# Designing a minibinder against Streptomyces ESAT-6

The target was the type VII secretion system (Wss) protein ESAT-6 from Streptomyces.

Target sequence, possibly a single domain: MTHSDGDHFGNITGNLFSRVQNATGGDVYVGAPTQDPTALELQRLIAELQQLLTQYATVLPDADGLRDDTEQLGAQLQRDRPNPSVVRGLLDSLTAGAGSVTAVLTAVRSLASFVSGLL

Starting minibinder: VDLDPDFESLQEFFDYAEIELYLASRRGDAAEAVREILAAVERRFSDNPDVINNFRHIMANDGRASRRFQRRLSRNPRLRERYERVRRAQ

Folding the sequences together gives this model.
Amino acid sequence: MTHSDGDHFGNITGNLFSRVQNATGGDVYVGAPTQDPTALELQRLIAELQQLLTQYATVLPDADGLRDDTEQLGAQLQRDRPNPSVVRGLLDSLTAGAGSVTAVLTAVRSLASFVSGLL
Amino acid sequence: VDLDPDFESLQEFFDYAEIELYLASRRGDAAEAVREILAAVERRFSDNPDVINNFRHIMANDGRASRRFQRRLSRNPRLRERYERVRRAQ
Repeated sequence: MTHSDGDHFGNITGNLFSRVQNATGGDVYVGAPTQDPTALELQRLIAELQQLLTQYATVLPDADGLRDDTEQLGAQLQRDRPNPSVVRGLLDSLTAGAGSVTAVLTAVRSLASFVSGLL
Repeated sequence: VDLDPDFESLQEFFDYAEIELYLASRRGDAAEAVREILAAVERRFSDNPDVINNFRHIMANDGRASRRFQRRLSRNPRLRERYERVRRAQ
């Protein structure tokens, strides 16, 4: 449990099934839509945060790192048994990196609130 | 801290600042490095208080910067290249 490099079936974070979706500049979603309301809402919150991190990149000193943290958070939450300590660490990192950018901080807090209901 | 060159982006400036802070923290000089970084931020971004304030907010993080930096290095080839460039210059 150091991180998600132990993905099953040869997958790695940003792997074959998500490679078109995984780029921060990738606008195309490839993959089957899910009908699970929880998974759909998580996908929406993650996508919204990624968009805001790109939109505010000129005032966020580490927008790239925050987008990577967001990707890792999404990957962690898709596991059968997400590690709560890893999830909390990523959310703390996102909160710190959002700084005083209210739109980003609000999106991080919405995601954190949603995630707390899942763990 | 050599953070006044013309950087192409805020992210590039931040990457070099984070590298310098990481290296300084391993020498026990983190507090001085933070002061030098923030002075450089205030000079470079003097007309953008949002950038300055957001740097201060990030730099106030209590020490988790090292773990986050190491995660970033493992996932970011461009950051690794920048890190090795700075290391070789020392």

All structures and changes in binding described here were predicted by computation, not measured.

## Contacts with the target's loops and acidic helix

The first candidate carried the binder substitutions D50E, N54L and R75F, which, according to the structural model, greatly decreased binding relative to the starting design. In helix 3, D50 had rested against target V59, while N54 had touched target P61 and hydrogen-bonded to V59 and S100. In helix 4, R75 had formed salt bridges with target D68 and E71. Leucine and phenylalanine side chains cannot make these polar interactions, a possible cause of the loss, but the candidate could not be placed reliably on the target. The starting design remained the parent, the best design so far.

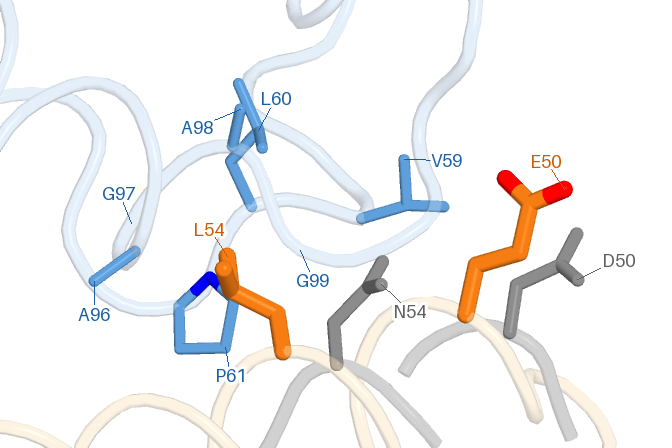
N54L and D50E near target V59, P61 and G99, with the variant laid onto the parent's pose, old side chains in gray, new ones in orange and target residues in blue. These views use one predicted model apiece and draw its polar contacts as dashes; some don't hold up in repeat predictions, and the text doesn't count them.

After Q11H and R75N, the predicted affinity was much lower. Q11, in helix 1, had hydrogen-bonded to target D62 and to the backbone of A63 and D64. Histidine's rigid ring may have reproduced that geometry poorly, and asparagine lacked the charge and reach of R75. With no dependable pose, the two effects could not be separated.

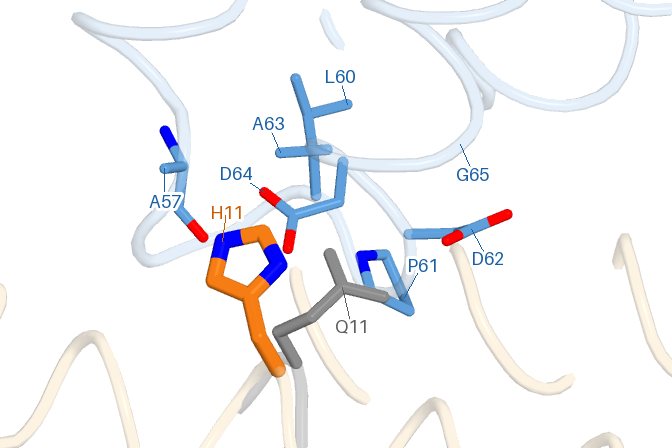
Q11H beside target D62, A63 and D64, with the variant laid onto the parent's pose.

Judged against the parent, I58L, R71K and R75E together conferred greatly diminished binding in the model. I58, in helix 3, had lain against target P61 and G97, and R71, in helix 4, had paired with target D69. The first two substitutions were conservative, but R75E put a negative charge where arginine had met target D68 and E71. Repulsion was plausible, although the binding mode was too uncertain to show it.

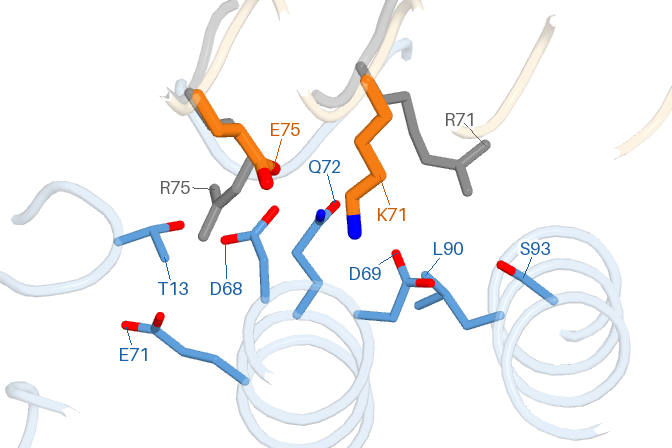
R71K and R75E near target D68, D69, E71 and Q72, with the variant laid onto the parent's pose.

In the Q11H and R71I variant, the binder's predicted hold on the target was far weaker, and again no clear pose emerged. Isoleucine could not replace the salt bridge from R71 to target D69. Q11H had now appeared in two unfavorable candidates, but each had also lost an arginine.

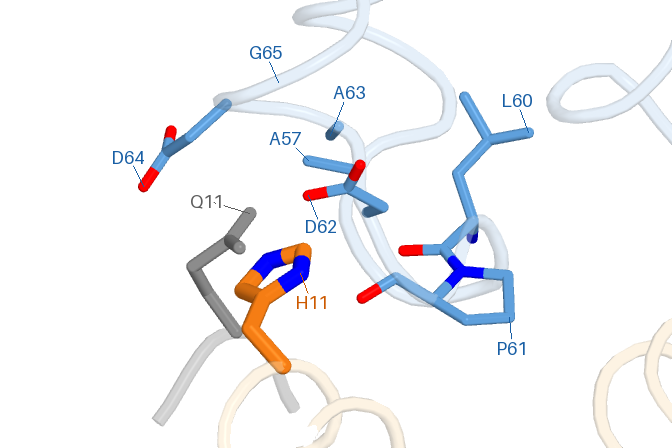
Q11H among target residues P61, D62, A63 and D64.

The computed change in binding for Q11F with D15N was a large decrease. D15, in helix 1, had sat near the like charge of target D62, so a neutral amide might have eased repulsion. Phenylalanine, however, could make none of the hydrogen bonds of Q11, which may have outweighed any relief. The model found no convincing position for this candidate, and the parent was kept.

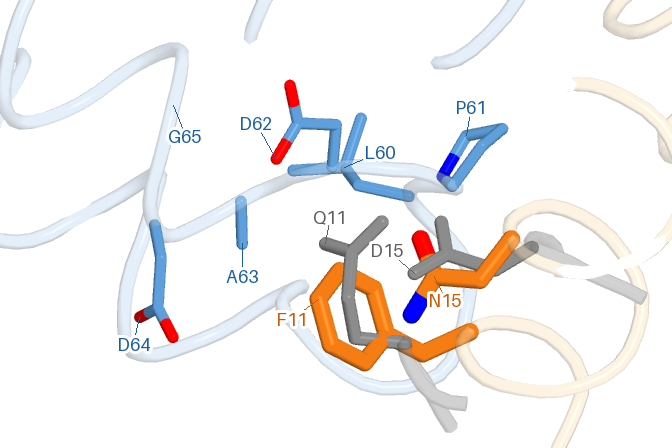
Q11F and D15N near target D62, A63 and D64.

## Helix 3 and the rim of the interface

According to the structural model, H57V with S74A increased binding. In helix 3, valine kept the contact that histidine had made with target G99. Glycine has no side chain, so a compact nonpolar residue may have fitted more closely against the loop there. Position 74, in helix 4, had no lasting target contact before or after, though alanine generally favors a helix more than serine does. The contacts did not reveal which substitution mattered, and both passed into the new parent.

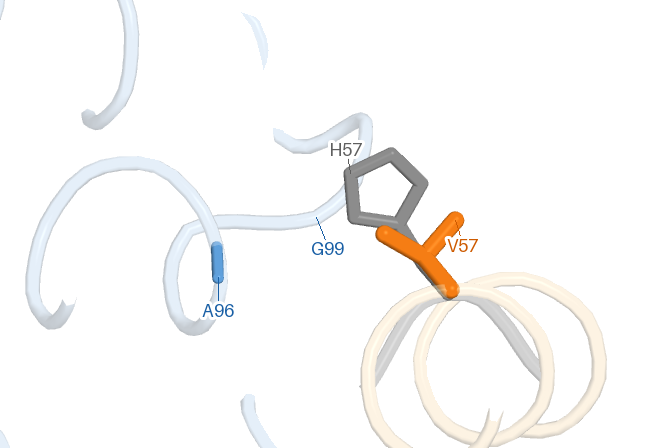
H57V beside target A96 and G99.

After D50E and L79I, the modelled affinity was much lower. D50 had only grazed target V59 in this parent, and L79, in helix 5, had made no steady contact. The candidate had no trustworthy pose, and the old contacts did not explain so large an effect. A β-branched isoleucine might have disturbed the binder's own packing.

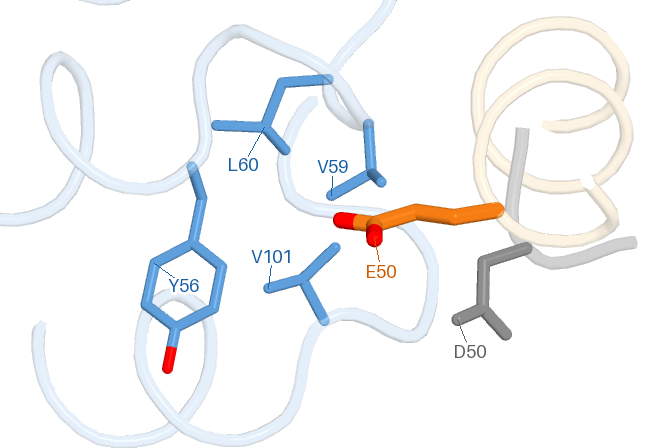
D50E near target V59, L60 and V101, with the variant laid onto the parent's pose.

Compared with the parent, D15N and N61S conferred diminished predicted binding. N15 removed the like-charge pairing with target D62 and scarcely reached that residue, while binder R72 gained a contact with it. In a binder loop, the shorter S61 gave up the contact that N61 had made with target A96. That loss may have contributed; in any case, removing the repulsion was not enough to improve this candidate.

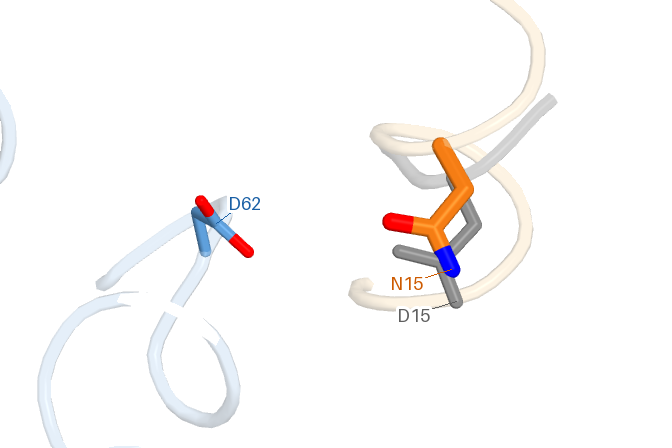
D15N beside target D62.

In the P5R, E18M and R26E variant, the binder's computed hold was stronger. Positions 5, in a loop, and 26, in helix 1, stayed clear of the target. E18, also in helix 1, had been close to target D62, and methionine removed that like charge without making a contact of its own. Elsewhere, binder R64 gained contacts with target S93 and A96, and binder R68 reached target L66 but lost its salt bridge to D69. Reduced repulsion was a reasonable explanation, though E18M was not tested alone. All three substitutions were carried forward.

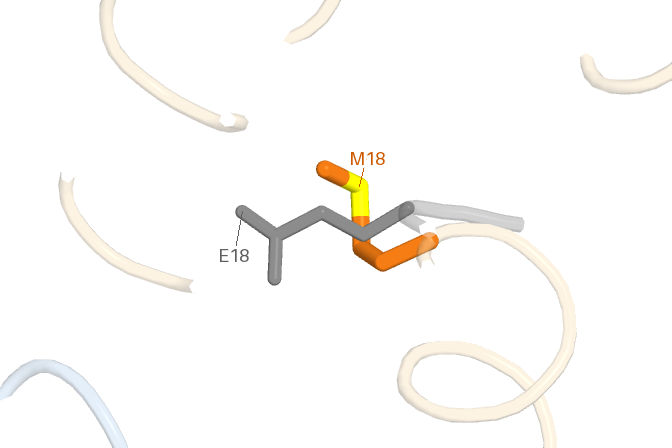
E18M, with no target residue close enough to be drawn.

The predicted change in binding for D50E with N53G, both in helix 3, was an increase. D50 had no steady contact in this parent, whereas the longer E50 reached target V59. G53 gave up a hydrogen bond to target S100, and neighboring binder N54 lost one to the same residue while gaining contact with G99. Removing a side chain may have let the helix settle differently against this loop. Because D50E had also been in two much poorer candidates, any benefit from it apparently depended on its companions. This candidate became the parent.

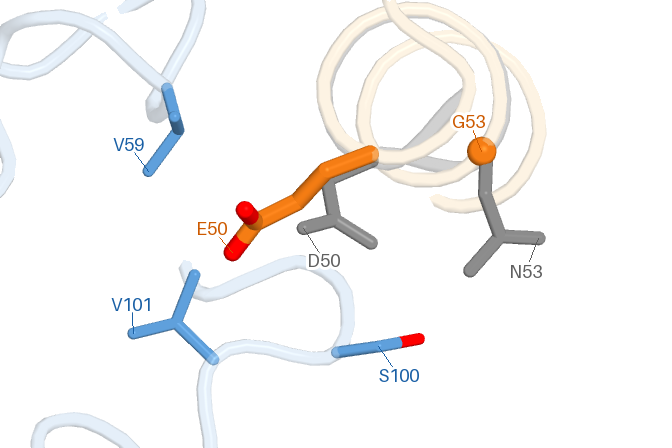
D50E and N53G near target V59, S100 and V101.

According to the structural model, N54Q with V57I decreased binding. Each lengthened a helix 3 side chain by one carbon. Q54 still touched target P61 and hydrogen-bonded to S100, but lost the bond to the V59 backbone and the contact with G99. I57 stayed against target G99, while binder I58 lost target G97 and binder R64 lost target A96. The added bulk may have held the binder away from this glycine-rich surface.

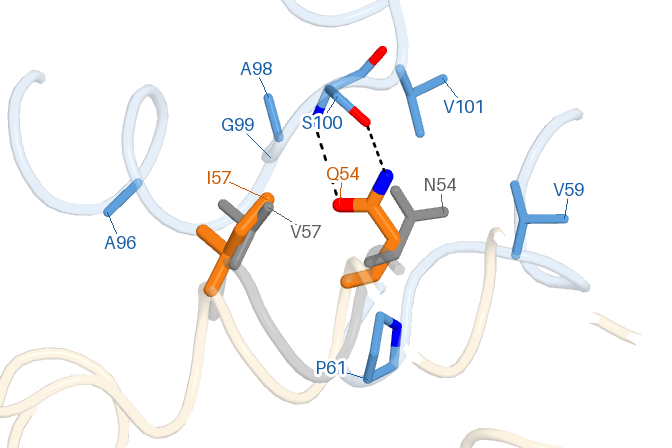
N54Q and V57I near target V59, P61, G99 and S100.

## The arginine face of helix 4 and nearby side chains

After R71K and R75T, the expected affinity was lower. K71 preserved the salt bridge to target D69 but not arginine's contact with L90 or its hydrogen bond to S93. T75 no longer engaged the target, where R75 had paired with E71 and touched Q72. Both changes suggested that reach mattered along this helix, in addition to charge.

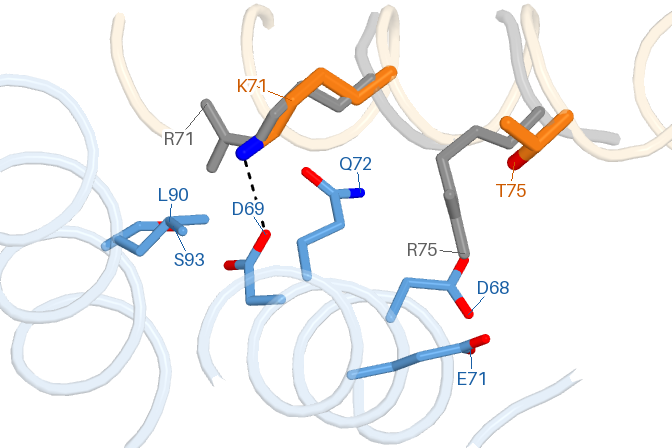
R71K and R75T near target D69, E71, Q72, L90 and S93.

Judged against the parent, E50A and R72A conferred greatly diminished binding in the model. A50 lost target V59, and A72 lost a salt bridge to target D62 along with contacts to D64 and G65. Binder R68 also slipped away from target G65 and L66. New interactions, including a salt bridge from binder R67 to target D69, did not compensate. Earlier parents had managed with little contact from position 50, so R72A seemed the likelier cause, though it was not isolated.

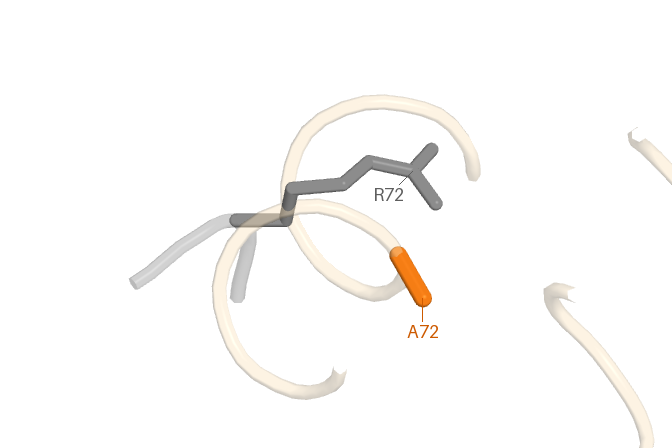
R72A, with the parent laid onto the new pose and no target residue close enough to be drawn.

In the F14M, F55H and R68L variant, the predicted hold was far weaker, with no reliable pose. F14 in helix 1 and F55 in helix 3 had both lain against target P61, and aromatic rings pack well on proline. R68 had formed a salt bridge with target D62, hydrogen-bonded to S93 and run alongside G65, L66 and D69. The candidate thus altered both the nonpolar and the charged center of the interface, and either could have been responsible.

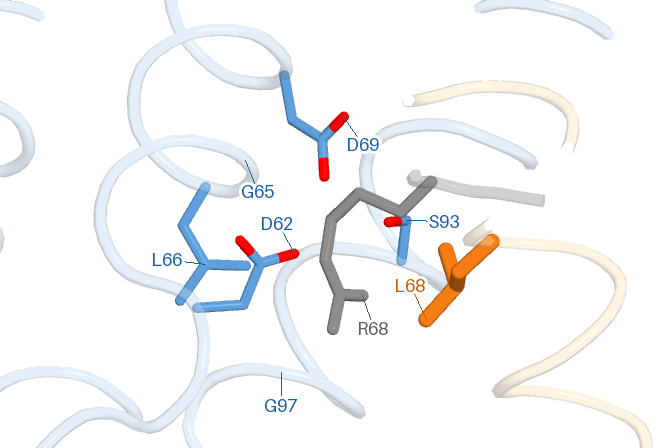
R68L among target D62, G65, L66, D69 and S93.

The modelled change in binding for V51I with R68L was a decrease. I51, in helix 3, kept valine's contact with target V59, but L68 only brushed target D62 and S93. Binder R72 picked up target D69 while losing D64, and binder R75 lost its salt bridge to target E71. The missing R68 network probably explained the decline. Its smaller size here hinted that the phenylalanine substitutions had added to the previous candidate's loss.

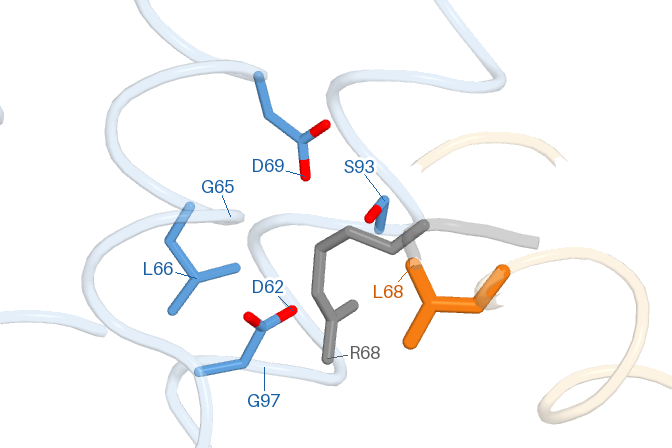
R68L near target D62, D69 and S93.

According to the structural model, I58L, R68F and R75H greatly decreased binding. L58 touched target A96 instead of P61 and G97. F68 rested on target S93 without arginine's hydrogen bonds or salt bridge, and H75 kept target Q72 but lost the salt bridge to E71. All three still touched the target, suggesting that contact alone could not stand in for matching shape and charge.

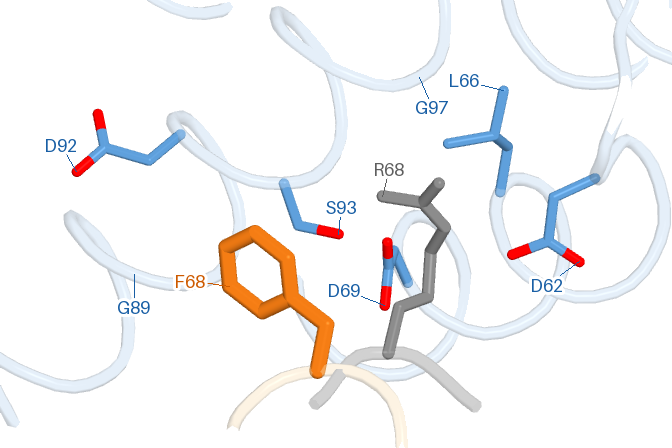
R68F near target D62, D69, D92 and S93.

After R64K and R68K, the predicted affinity was lower, although both charges were conserved. K64 lost arginine's contacts with target D92 and A96. K68 formed salt bridges with target D62 and D69 and hydrogen-bonded to S93, but lost L66 and the bond to the S93 backbone. Binder N54 and V57 also left target G99, and binder I58 left G97. Arginine's broad guanidinium group may have helped to seat the whole binder in a way that lysine could not.

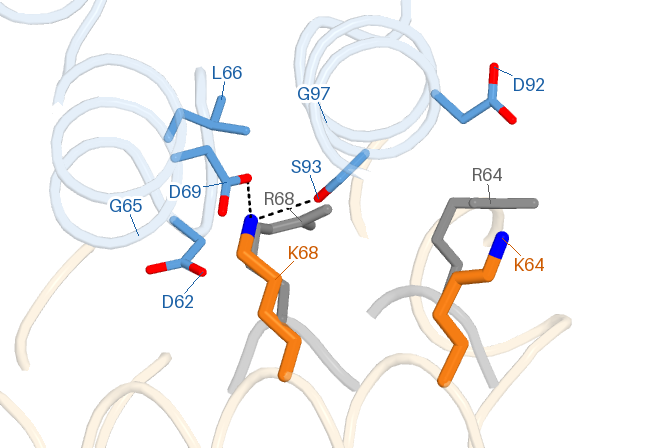
R64K and R68K near target D62, D69, D92 and S93.

Relative to the parent, F14M with R68T conferred greatly diminished computed binding. M14 retained contact with target P61 and D62, whereas the short T68 made only a glancing contact with target S93. Binder R64 and R72 gained salt bridges to target D92 and D69, respectively, but binder L10 lost target L60. Losing R68 was the more evident explanation, although methionine might also have fitted less well than phenylalanine.

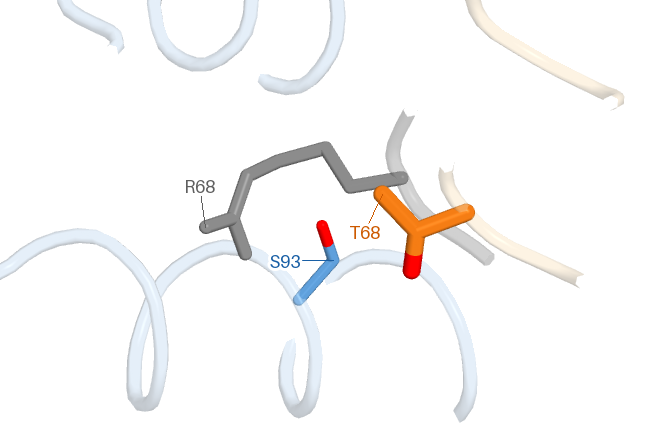
R68T near target S93, with the parent laid onto the new pose.

## The interface as a whole

The best design was the parent established by D50E and N53G, which also carried P5R, E18M, R26E, H57V and S74A. It was predicted to bind far better than the starting design, and its interface was modelled with confidence.

Final sequence: VDLDRDFESLQEFFDYAMIELYLASERGDAAEAVREILAAVERRFSDNPEVIGNFRVIMANDGRASRRFQRRLARNPRLRERYERVRRAQ

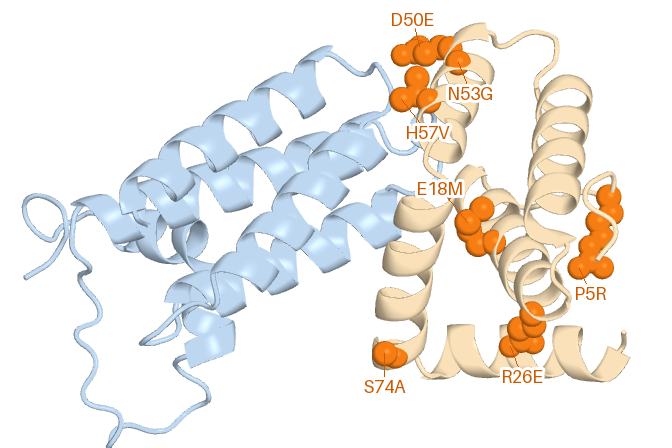
The whole final complex, with the target in pale blue, the binder in pale orange and the side chains that differ from the start as orange spheres.

## What the target wants from a binder

The predictions favored a nonpolar cradle for target V59 and P61, built from binder L10, F14, V51, F55 and I58, with E50 reaching V59 at its edge. They also favored amides that could hydrogen-bond to the target backbone: Q11 for A63 and D64, and N54 for V59 and S100. Near target G99 and S100, they favored compact residues such as V57 and G53.

The target's acidic surface was best matched by arginines on binder helix 4. R68 linked target D62 to S93, R72 also paired with D62, R71 with D69 and R75 with E71, while R64 lay against D92 and A96. Every candidate that replaced one of these was predicted to bind less well, even with lysine.

Since substitutions always came in groups, these preferences remained inferences. The predictions argued against shortening or neutralizing the arginines, putting a ring at position 11, or enlarging positions 54 and 57 together. They favored a design without the acid at position 18 near target D62, but gave no support for removing the one at position 15.